# Antibody mutations against a Burkholderia helix-turn-helix regulator

The target is a helix-turn-helix transcriptional regulator from the Burkholderia cepacia complex.

Target sequence: MRTSVQSPPAKPAPLKLYRIAEVARMLGVCRATVYNLVRDDRLTLVKIGRRASGITAASVEALVTNRSVE

Starting Fv, numbered sequentially along each chain (heavy, HC; light, LC): VH: EVQLVESGGGLVQPGGSLRLSCAASGFTISSYFMHWVRQAPGKGLEWVAYINSGRGRTDYADSVKGRFTISADTSKNTAYLQMNSLRAEDTAVYYCARAGEGLKYLPLGPLAYWGQGTLVTVSS VL: DIQMTQSPSSLSASVGDRVTITCRASQDILKLLAWYQQKPGKAPKLLIYSADKLQSGVPSRFSGSGSGTDFTLTISSLQPEDFATYYCQQYLITPWTFGQGTKVEIK

Predicted structure:
Amino acid sequence: MRTSVQSPPAKPAPLKLYRIAEVARMLGVCRATVYNLVRDDRLTLVKIGRRASGITAASVEALVTNRSVE
Amino acid sequence: EVQLVESGGGLVQPGGSLRLSCAASGFTISSYFMHWVRQAPGKGLEWVAYINSGRGRTDYADSVKGRFTISADTSKNTAYLQMNSLRAEDTAVYYCARAGEGLKYLPLGPLAYWGQGTLVTVSS
Amino acid sequence: DIQMTQSPSSLSASVGDRVTITCRASQDILKLLAWYQQKPGKAPKLLIYSADKLQSGVPSRFSGSGSGTDFTLTISSLQPEDFATYYCQQYLITPWTFGQGTKVEIK
């Protein structure tokens, strides 16, 4: 019998992250606008250790693809 | 209906200047990223610059930085490309293009609408 | 800068053939890839955006796929009006870059 039923569920895949400055350049906006998008839950900011943080690539993709279909 | 009409192309000597215009109708240019894309004869496409006039943001390809300036006059609903210190390699058809709907949080493209282009020839 | 490399540079095919064109990005561009069609003397026309989404008014024989660095444009049944040059373009980050183009010729 395999032990697959003992595997932990929902193990996240490694995240691809962008720096705040990179996201600002991707969206053509200033850094303050990027932080406002995080505050408004349109982008996802995660911490990478003590003083580093990044924006998830998934949240960037979701933001831009949801707005480009008109 | 969205329309973009470029004008201002022509023959110019190296080191000279031209200003291209992109007259827009059917939408307000301050609500969209406006772009210039060029194509040398028989060659592929090269992005040149964008402007988001509503937020005062611009960016340029390295090949034109310091020589070209993109601008907009929202009262005339027109974008411009001021081209200075022209070189033979700037010879191309220059297209004006508009990014897709929804400028607030959208990327700079894709380019859904294009004008028919204006030819710039830089030659002695 | 992100380089975009298309393959092949040109191809010839018959009406009714299935045609595939590939585009490779030098870095991960997520799904922020567009495909354009350009006929001689005309401006480019957007076909596909977000790698796999069909632009309004584009025939359903066109489709796109891929994510990350490897992308494909497919024409399921080539028509005479599909004679054109096709370009891919990343729009993740400036400077925006285009592939060198693929010229499709109809026999």

Every structure and binding outcome here comes from computation rather than experiment.

Step 1. HC Phe33Asp + HC Leu106Pro reduces predicted target engagement relative to the starting design. HC Phe33 originally rests on target Gly28, and HC Leu106 on target Val64. The mutant cannot be placed reliably, perhaps because a charge and a rigid ring substitute poorly for these nonpolar contacts.

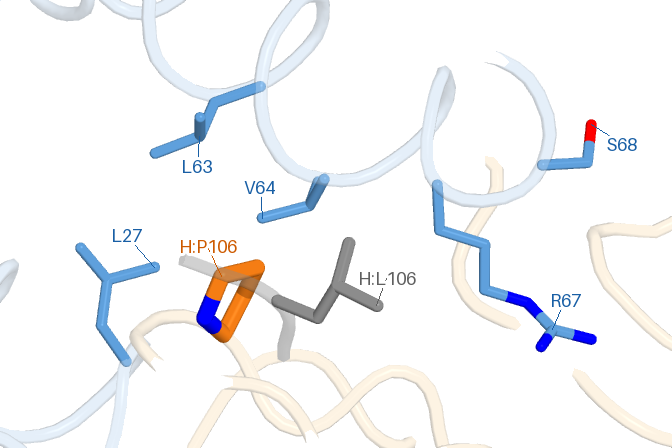
HC Leu106Pro near target Leu27, Leu63 and Val64, with the old side chain gray, the new one orange and target residues blue. In every panel, a dashed line is a polar contact in that particular model; the text goes by what most predictions agree on, which may be fewer bonds.

Step 2. With HC Tyr105Ile + LC Leu92Arg, the binder is predicted to bind far less tightly. In the starting design, HC Tyr105 lies against target Leu37 and Leu63, and LC Leu92 against target Met26. No dependable binding mode emerges. Arginine plausibly suits the methionine poorly, though either mutation could be responsible.

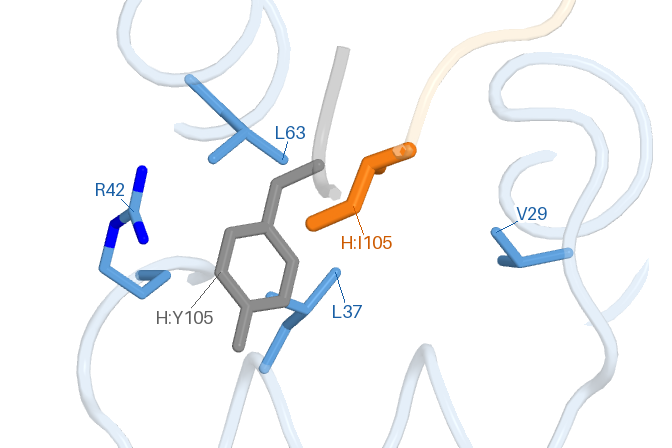
HC Tyr105Ile near target Val29, Leu37 and Leu63.

Step 3. Introducing HC Tyr105Phe + LC Leu92Asn sharply decreases predicted affinity, again leaving the pose uncertain. Phenylalanine preserves the ring that meets target Leu37 and Leu63, whereas asparagine offers target Met26 a polar amide. Suspicion falls on LC position 92, without isolating it.

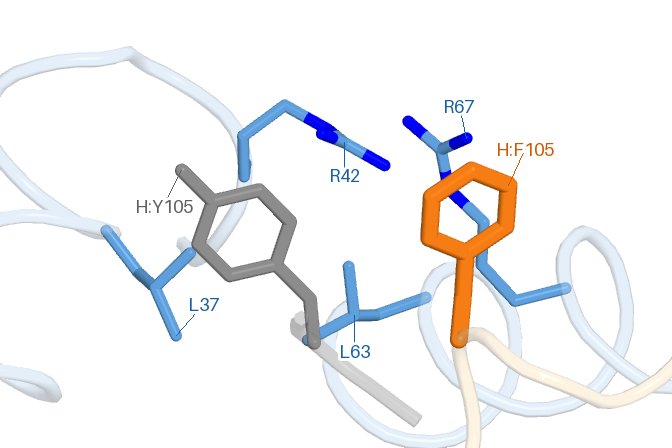
HC Tyr105Phe, overlaid on the earlier pose, near target Leu37, Arg42 and Leu63.

Step 4. The predicted effect of HC Asn52Glu + HC Leu108Phe is a large fall in engagement. HC Asn52 has no stable contact, and HC Leu108 only grazes target residues Arg25 to Gly28. The mutant's placement is unresolved, and these sparse contacts do not explain the loss.

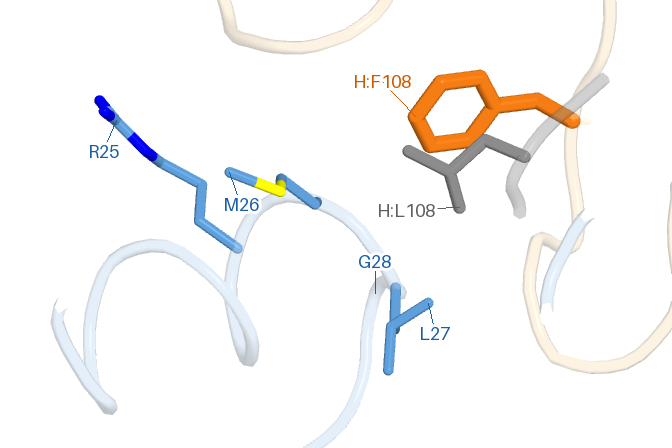
HC Leu108Phe beside target Arg25, Met26, Leu27 and Gly28.

Step 5. With HC Arg57Met + HC Glu101Asp + LC Thr94Pro, the binder is expected to bind more tightly, and this becomes the best design so far. HC Met57 keeps the packing on target Val29 but gives up arginine's hydrogen bond to its backbone. HC Asp101 leaves target Glu70 and skims Arg67, while LC Pro94, like the threonine, just reaches target Arg25. LC Ile93 gains contact with target Glu22. Separating two acidic residues may help, but the contributions cannot be disentangled.

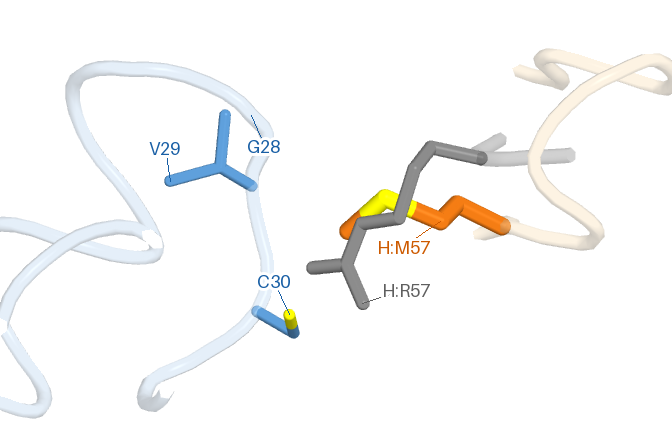
HC Arg57Met beside target Gly28, Val29 and Cys30.

Step 6. Introducing HC Leu103Met + LC Leu30Tyr greatly lowers predicted affinity relative to the step 5 design. HC Leu103 only brushes target Arg67, while LC Leu30 sits against the helical Glu61 of the target. The mutant finds no convincing pose, so any crowding by the larger tyrosine remains conjecture.

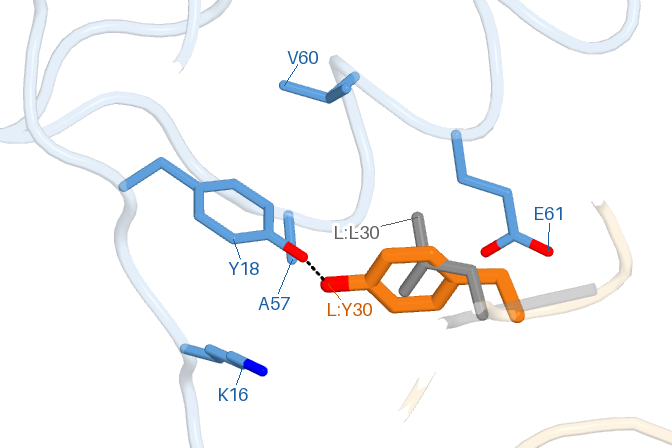
LC Leu30Tyr near target Tyr18, Ala57 and Glu61.

Step 7. Under LC Leu30Ile + LC Ile93Glu, modelled engagement drops steeply. The first mutation moves a branch point beside target Glu61. The second puts a carboxylate where isoleucine covers target Glu22, Arg25 and Met26. Lost nonpolar cover or repulsion from Glu22 could matter, though no trustworthy structure shows either.

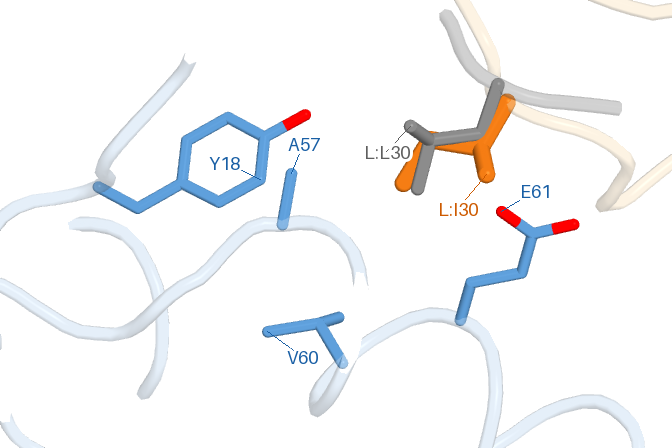
LC Leu30Ile near target Ala57, Val60 and Glu61.

Step 8. With HC Pro107Leu + HC Ala112Leu, the binder is predicted to bind more tightly, and both mutations are carried forward. HC Pro107 packs only against target Leu27. Leucine extends to target Gly28 and adds a backbone-to-backbone hydrogen bond with Leu27, plausibly because it has the amide hydrogen that proline lacks. HC Leu112 lightly meets target Val69, where alanine made no lasting contact. The pose shifts: HC Asp101 and HC Gly102 form backbone bonds with target Val69 and Glu70, and HC Leu103 reaches Val69. HC Tyr105 and HC Leu106 release target Leu63 and Val64, respectively.

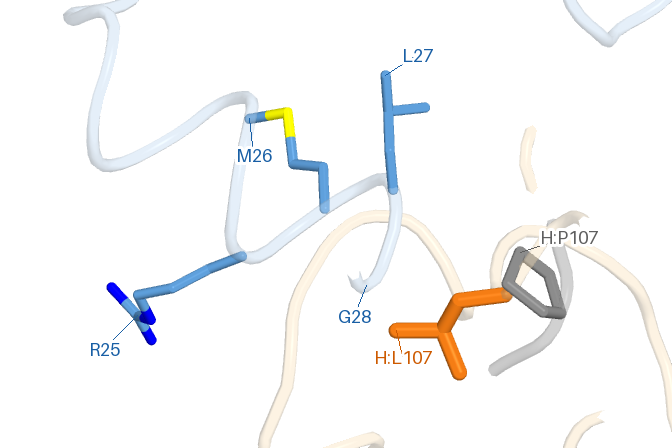
HC Pro107Leu beside target Met26, Leu27 and Gly28.

Step 9. Introducing HC Asp101Thr + LC Ser50Thr increases predicted affinity, giving a new best design so far. HC Thr101 gives up the backbone bond to target Val69 and only grazes Glu70, and the bond from HC Gly102 also goes. LC Thr50 packs against target Thr65, which serine did not hold. HC Leu106, Leu107 and Leu112 gain target Leu27, Met26 and Val69, respectively, although other contacts with Arg67 and Val69 lapse. The added nonpolar packing may outweigh the lost hydrogen bonds.

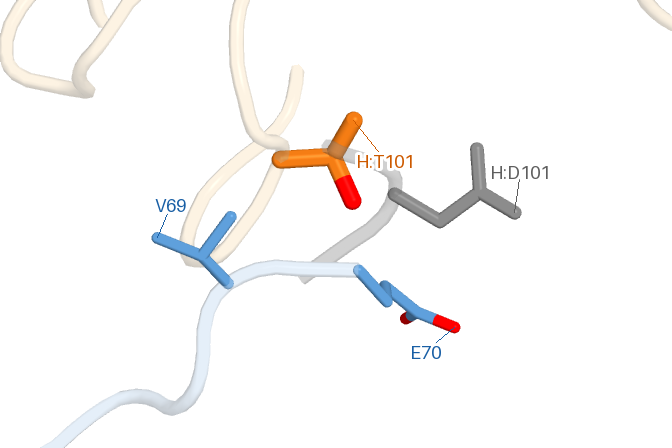
HC Asp101Thr beside target Val69 and Glu70.

Step 10. HC Tyr50Asp + HC Leu103Val + HC Leu107Val leaves predicted engagement far below that of the step 9 design. HC Asp50 loses tyrosine's faint contact with target Gly28, and HC Val103 no longer reaches target Leu63 or Arg67. HC Val107 trades the Met26 to Gly28 stretch of the target, backbone bond included, for Val64. Despite new contacts elsewhere, the valines seem too short to stand in for leucine.

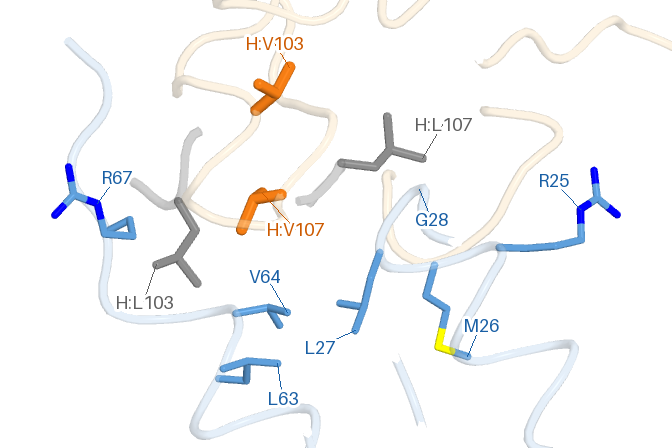
HC Leu107Val + HC Leu103Val near target Met26, Leu27, Leu63, Val64 and Arg67.

Step 11. With HC Phe33Gly + LC Leu32Phe + LC Ile93His, the binder is expected to bind much less tightly. Glycine vacates target Gly28, and histidine keeps target Met26 but drops Arg25. LC Phe32 spreads from target Val64 onto Val60 and Glu61, and new hydrogen bonds appear elsewhere. These gains apparently fail to compensate, perhaps because HC Leu107 also loses target Met26 and Leu27.

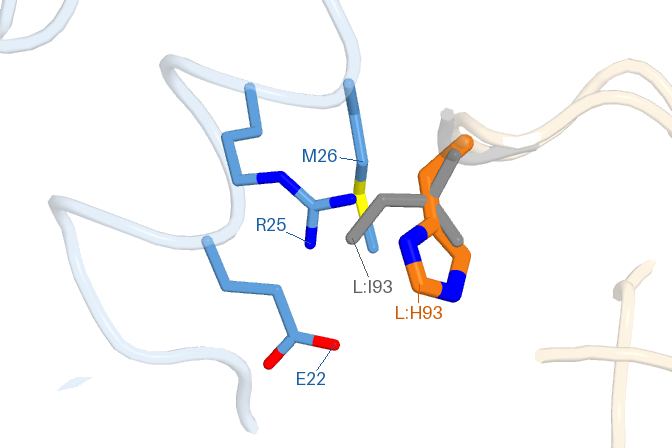
LC Ile93His beside target Glu22, Arg25 and Met26.

Step 12. Introducing HC Met57Ser + LC Leu30Tyr markedly decreases predicted affinity. Serine abandons methionine's contacts with target Gly28 and Val29. Tyrosine retains target Ala57 and Glu61 and adds packing and a hydrogen bond with Tyr18. However, the pose shifts, and HC Leu107 loses target Met26 and its bond to Leu27. A local gain may thus come at the expense of the central contacts.

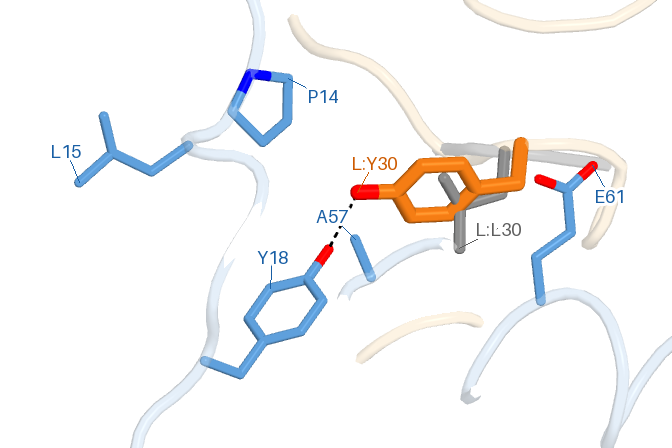
LC Leu30Tyr near target Tyr18, Ala57 and Glu61, with the old binder overlaid on the new pose.

Step 13. The computed effect of HC Tyr105Trp + LC Leu92Tyr + LC Pro94Arg is severely reduced engagement, with no credible pose. Beforehand, HC Tyr105 merely skims target Leu27 and Val29, LC Leu92 covers target Met26, and the LC Pro94 backbone bonds to target Arg25. Extra bulk, or a positive charge near Arg25, may be to blame.

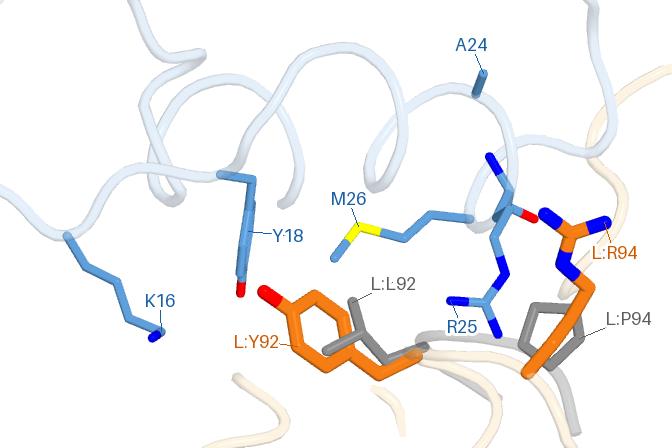
LC Leu92Tyr + LC Pro94Arg, overlaid on the earlier pose, near target Arg25 and Met26.

Step 14. With HC Thr101Lys + HC Tyr105Gln, the binder is predicted to bind about as tightly, and the step 9 design is retained. Lysine turns a glancing contact with target Glu70 into packing and a backbone bond, while LC Tyr49 loses its bond to target Val69. Glutamine, like tyrosine, hardly meets target Val29. The HC Tyr105 ring therefore looks dispensable here, which hints that the accompanying LC mutations mattered in steps 2, 3 and 13.

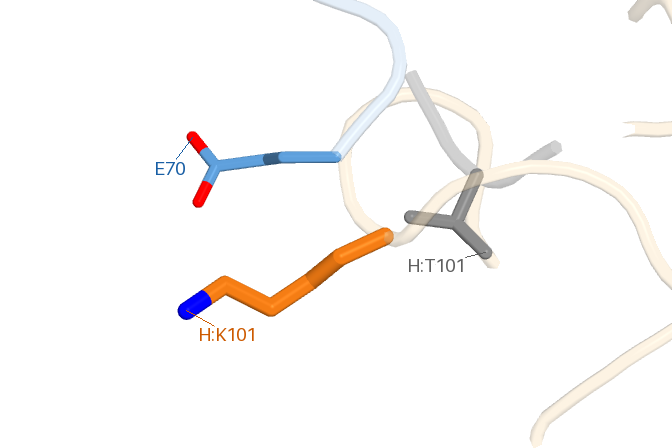
HC Thr101Lys beside target Glu70.

Step 15. Introducing HC Leu107Arg + HC Leu108Ile + LC Tyr49Lys greatly decreases predicted affinity. Arginine leaves target Met26, Leu27 and Gly28 and only brushes Val64 and Asn66. Isoleucine keeps target Leu27 and Val64 but loses Met26. Lysine forfeits tyrosine's packing and hydrogen bond at target Val69. Both charged residues seem ill matched to these largely nonpolar sites.

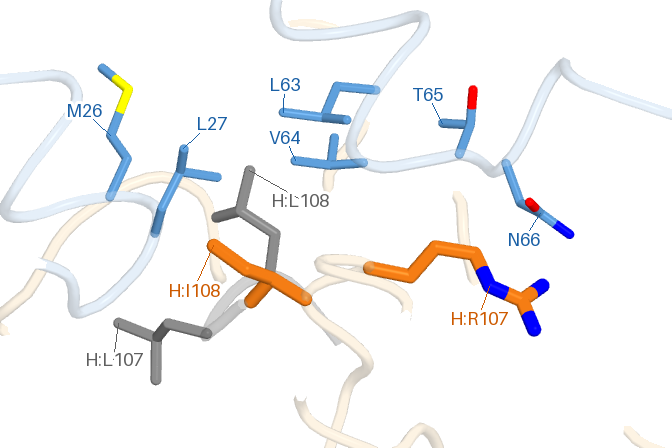
HC Leu107Arg + HC Leu108Ile near target Met26, Leu27 and Val64, with the old binder overlaid on the new pose.

Step 16. LC Tyr49Ile + LC Pro95Tyr strongly reduces modelled engagement and leaves the binding mode undefined. Isoleucine lacks the hydroxyl that can bond to the backbone of target Val69. LC Pro95 scarcely meets target Arg25, but may help shape its own loop.

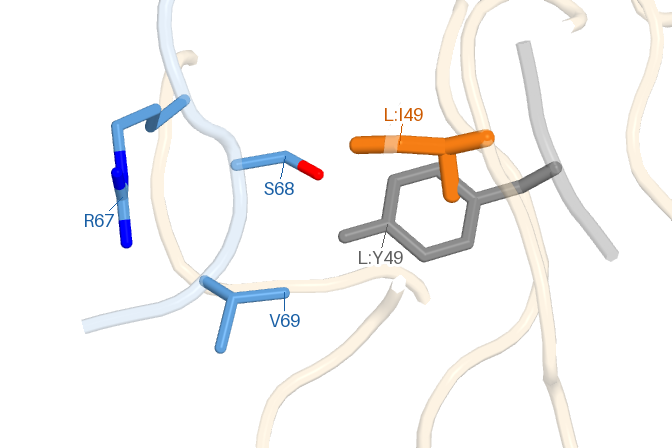
LC Tyr49Ile beside target Arg67, Ser68 and Val69.

Step 17. With HC Leu107Phe + LC Tyr49Asp, the binder is expected to bind less tightly. Phenylalanine keeps target Leu27 and gains Val64, but loses Met26, Gly28 and the backbone bond. Aspartate exchanges target Val69 for a salt bridge with Arg67, and HC Pro110 and HC Leu112 also release Val69. The new ion pair apparently cannot repay the lost packing.

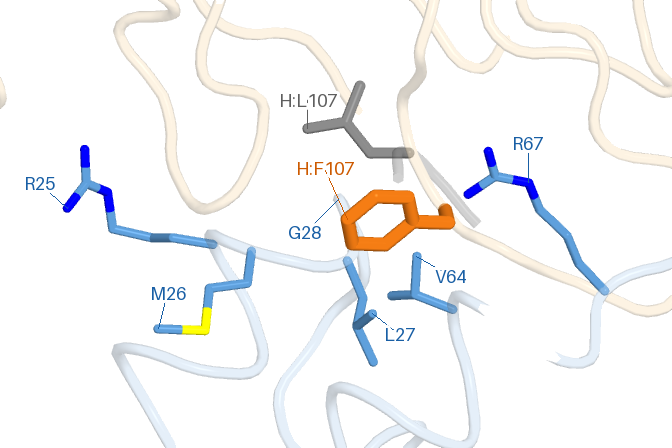
HC Leu107Phe near target Met26, Leu27, Gly28 and Val64.

The best design overall is that of step 9, with a confidently modelled interface and far stronger predicted binding than the start. It carries HC Arg57Met + HC Glu101Thr + HC Pro107Leu + HC Ala112Leu + LC Ser50Thr + LC Thr94Pro.

Final design: VH: EVQLVESGGGLVQPGGSLRLSCAASGFTISSYFMHWVRQAPGKGLEWVAYINSGRGMTDYADSVKGRFTISADTSKNTAYLQMNSLRAEDTAVYYCARAGTGLKYLLLGPLLYWGQGTLVTVSS VL: DIQMTQSPSSLSASVGDRVTITCRASQDILKLLAWYQQKPGKAPKLLIYTADKLQSGVPSRFSGSGSGTDFTLTISSLQPEDFATYYCQQYLIPPWTFGQGTKVEIK

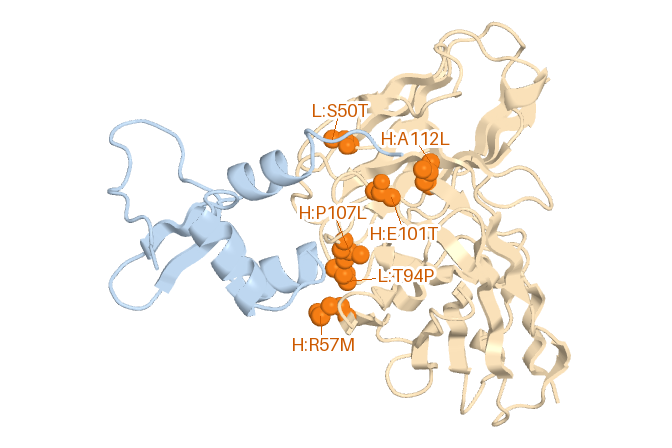
The final complex, with the target pale blue, the binder pale orange and side chains that differ from the start as orange spheres.

The predictions favor nonpolar cover over target Met26, Leu27, Leu63 and Val64, supplied mainly by leucines at HC 103, 106, 107 and 108 and LC 32 and 92. HC Leu107 also bonds to the Leu27 backbone. Along the edges, they favor HC Phe33 and HC Met57 over target Gly28 and Val29, LC Ile93 over Arg25 and Met26, and LC Leu30 against Ala57 and Glu61. At the target's C-terminal end, LC Thr50 meets Thr65, while LC Tyr49, HC Pro110 and HC Leu112 hold Val69, the tyrosine adding a hydrogen bond. HC 101 and 105 appear more tolerant.

Because mutations were always combined, these preferences are inferences. The predictions argue against charging or shortening the packing residues, replacing the leucines with bulky rings, and accepting a peripheral hydrogen bond or salt bridge at the cost of the hold on target Met26, Leu27 and Val69.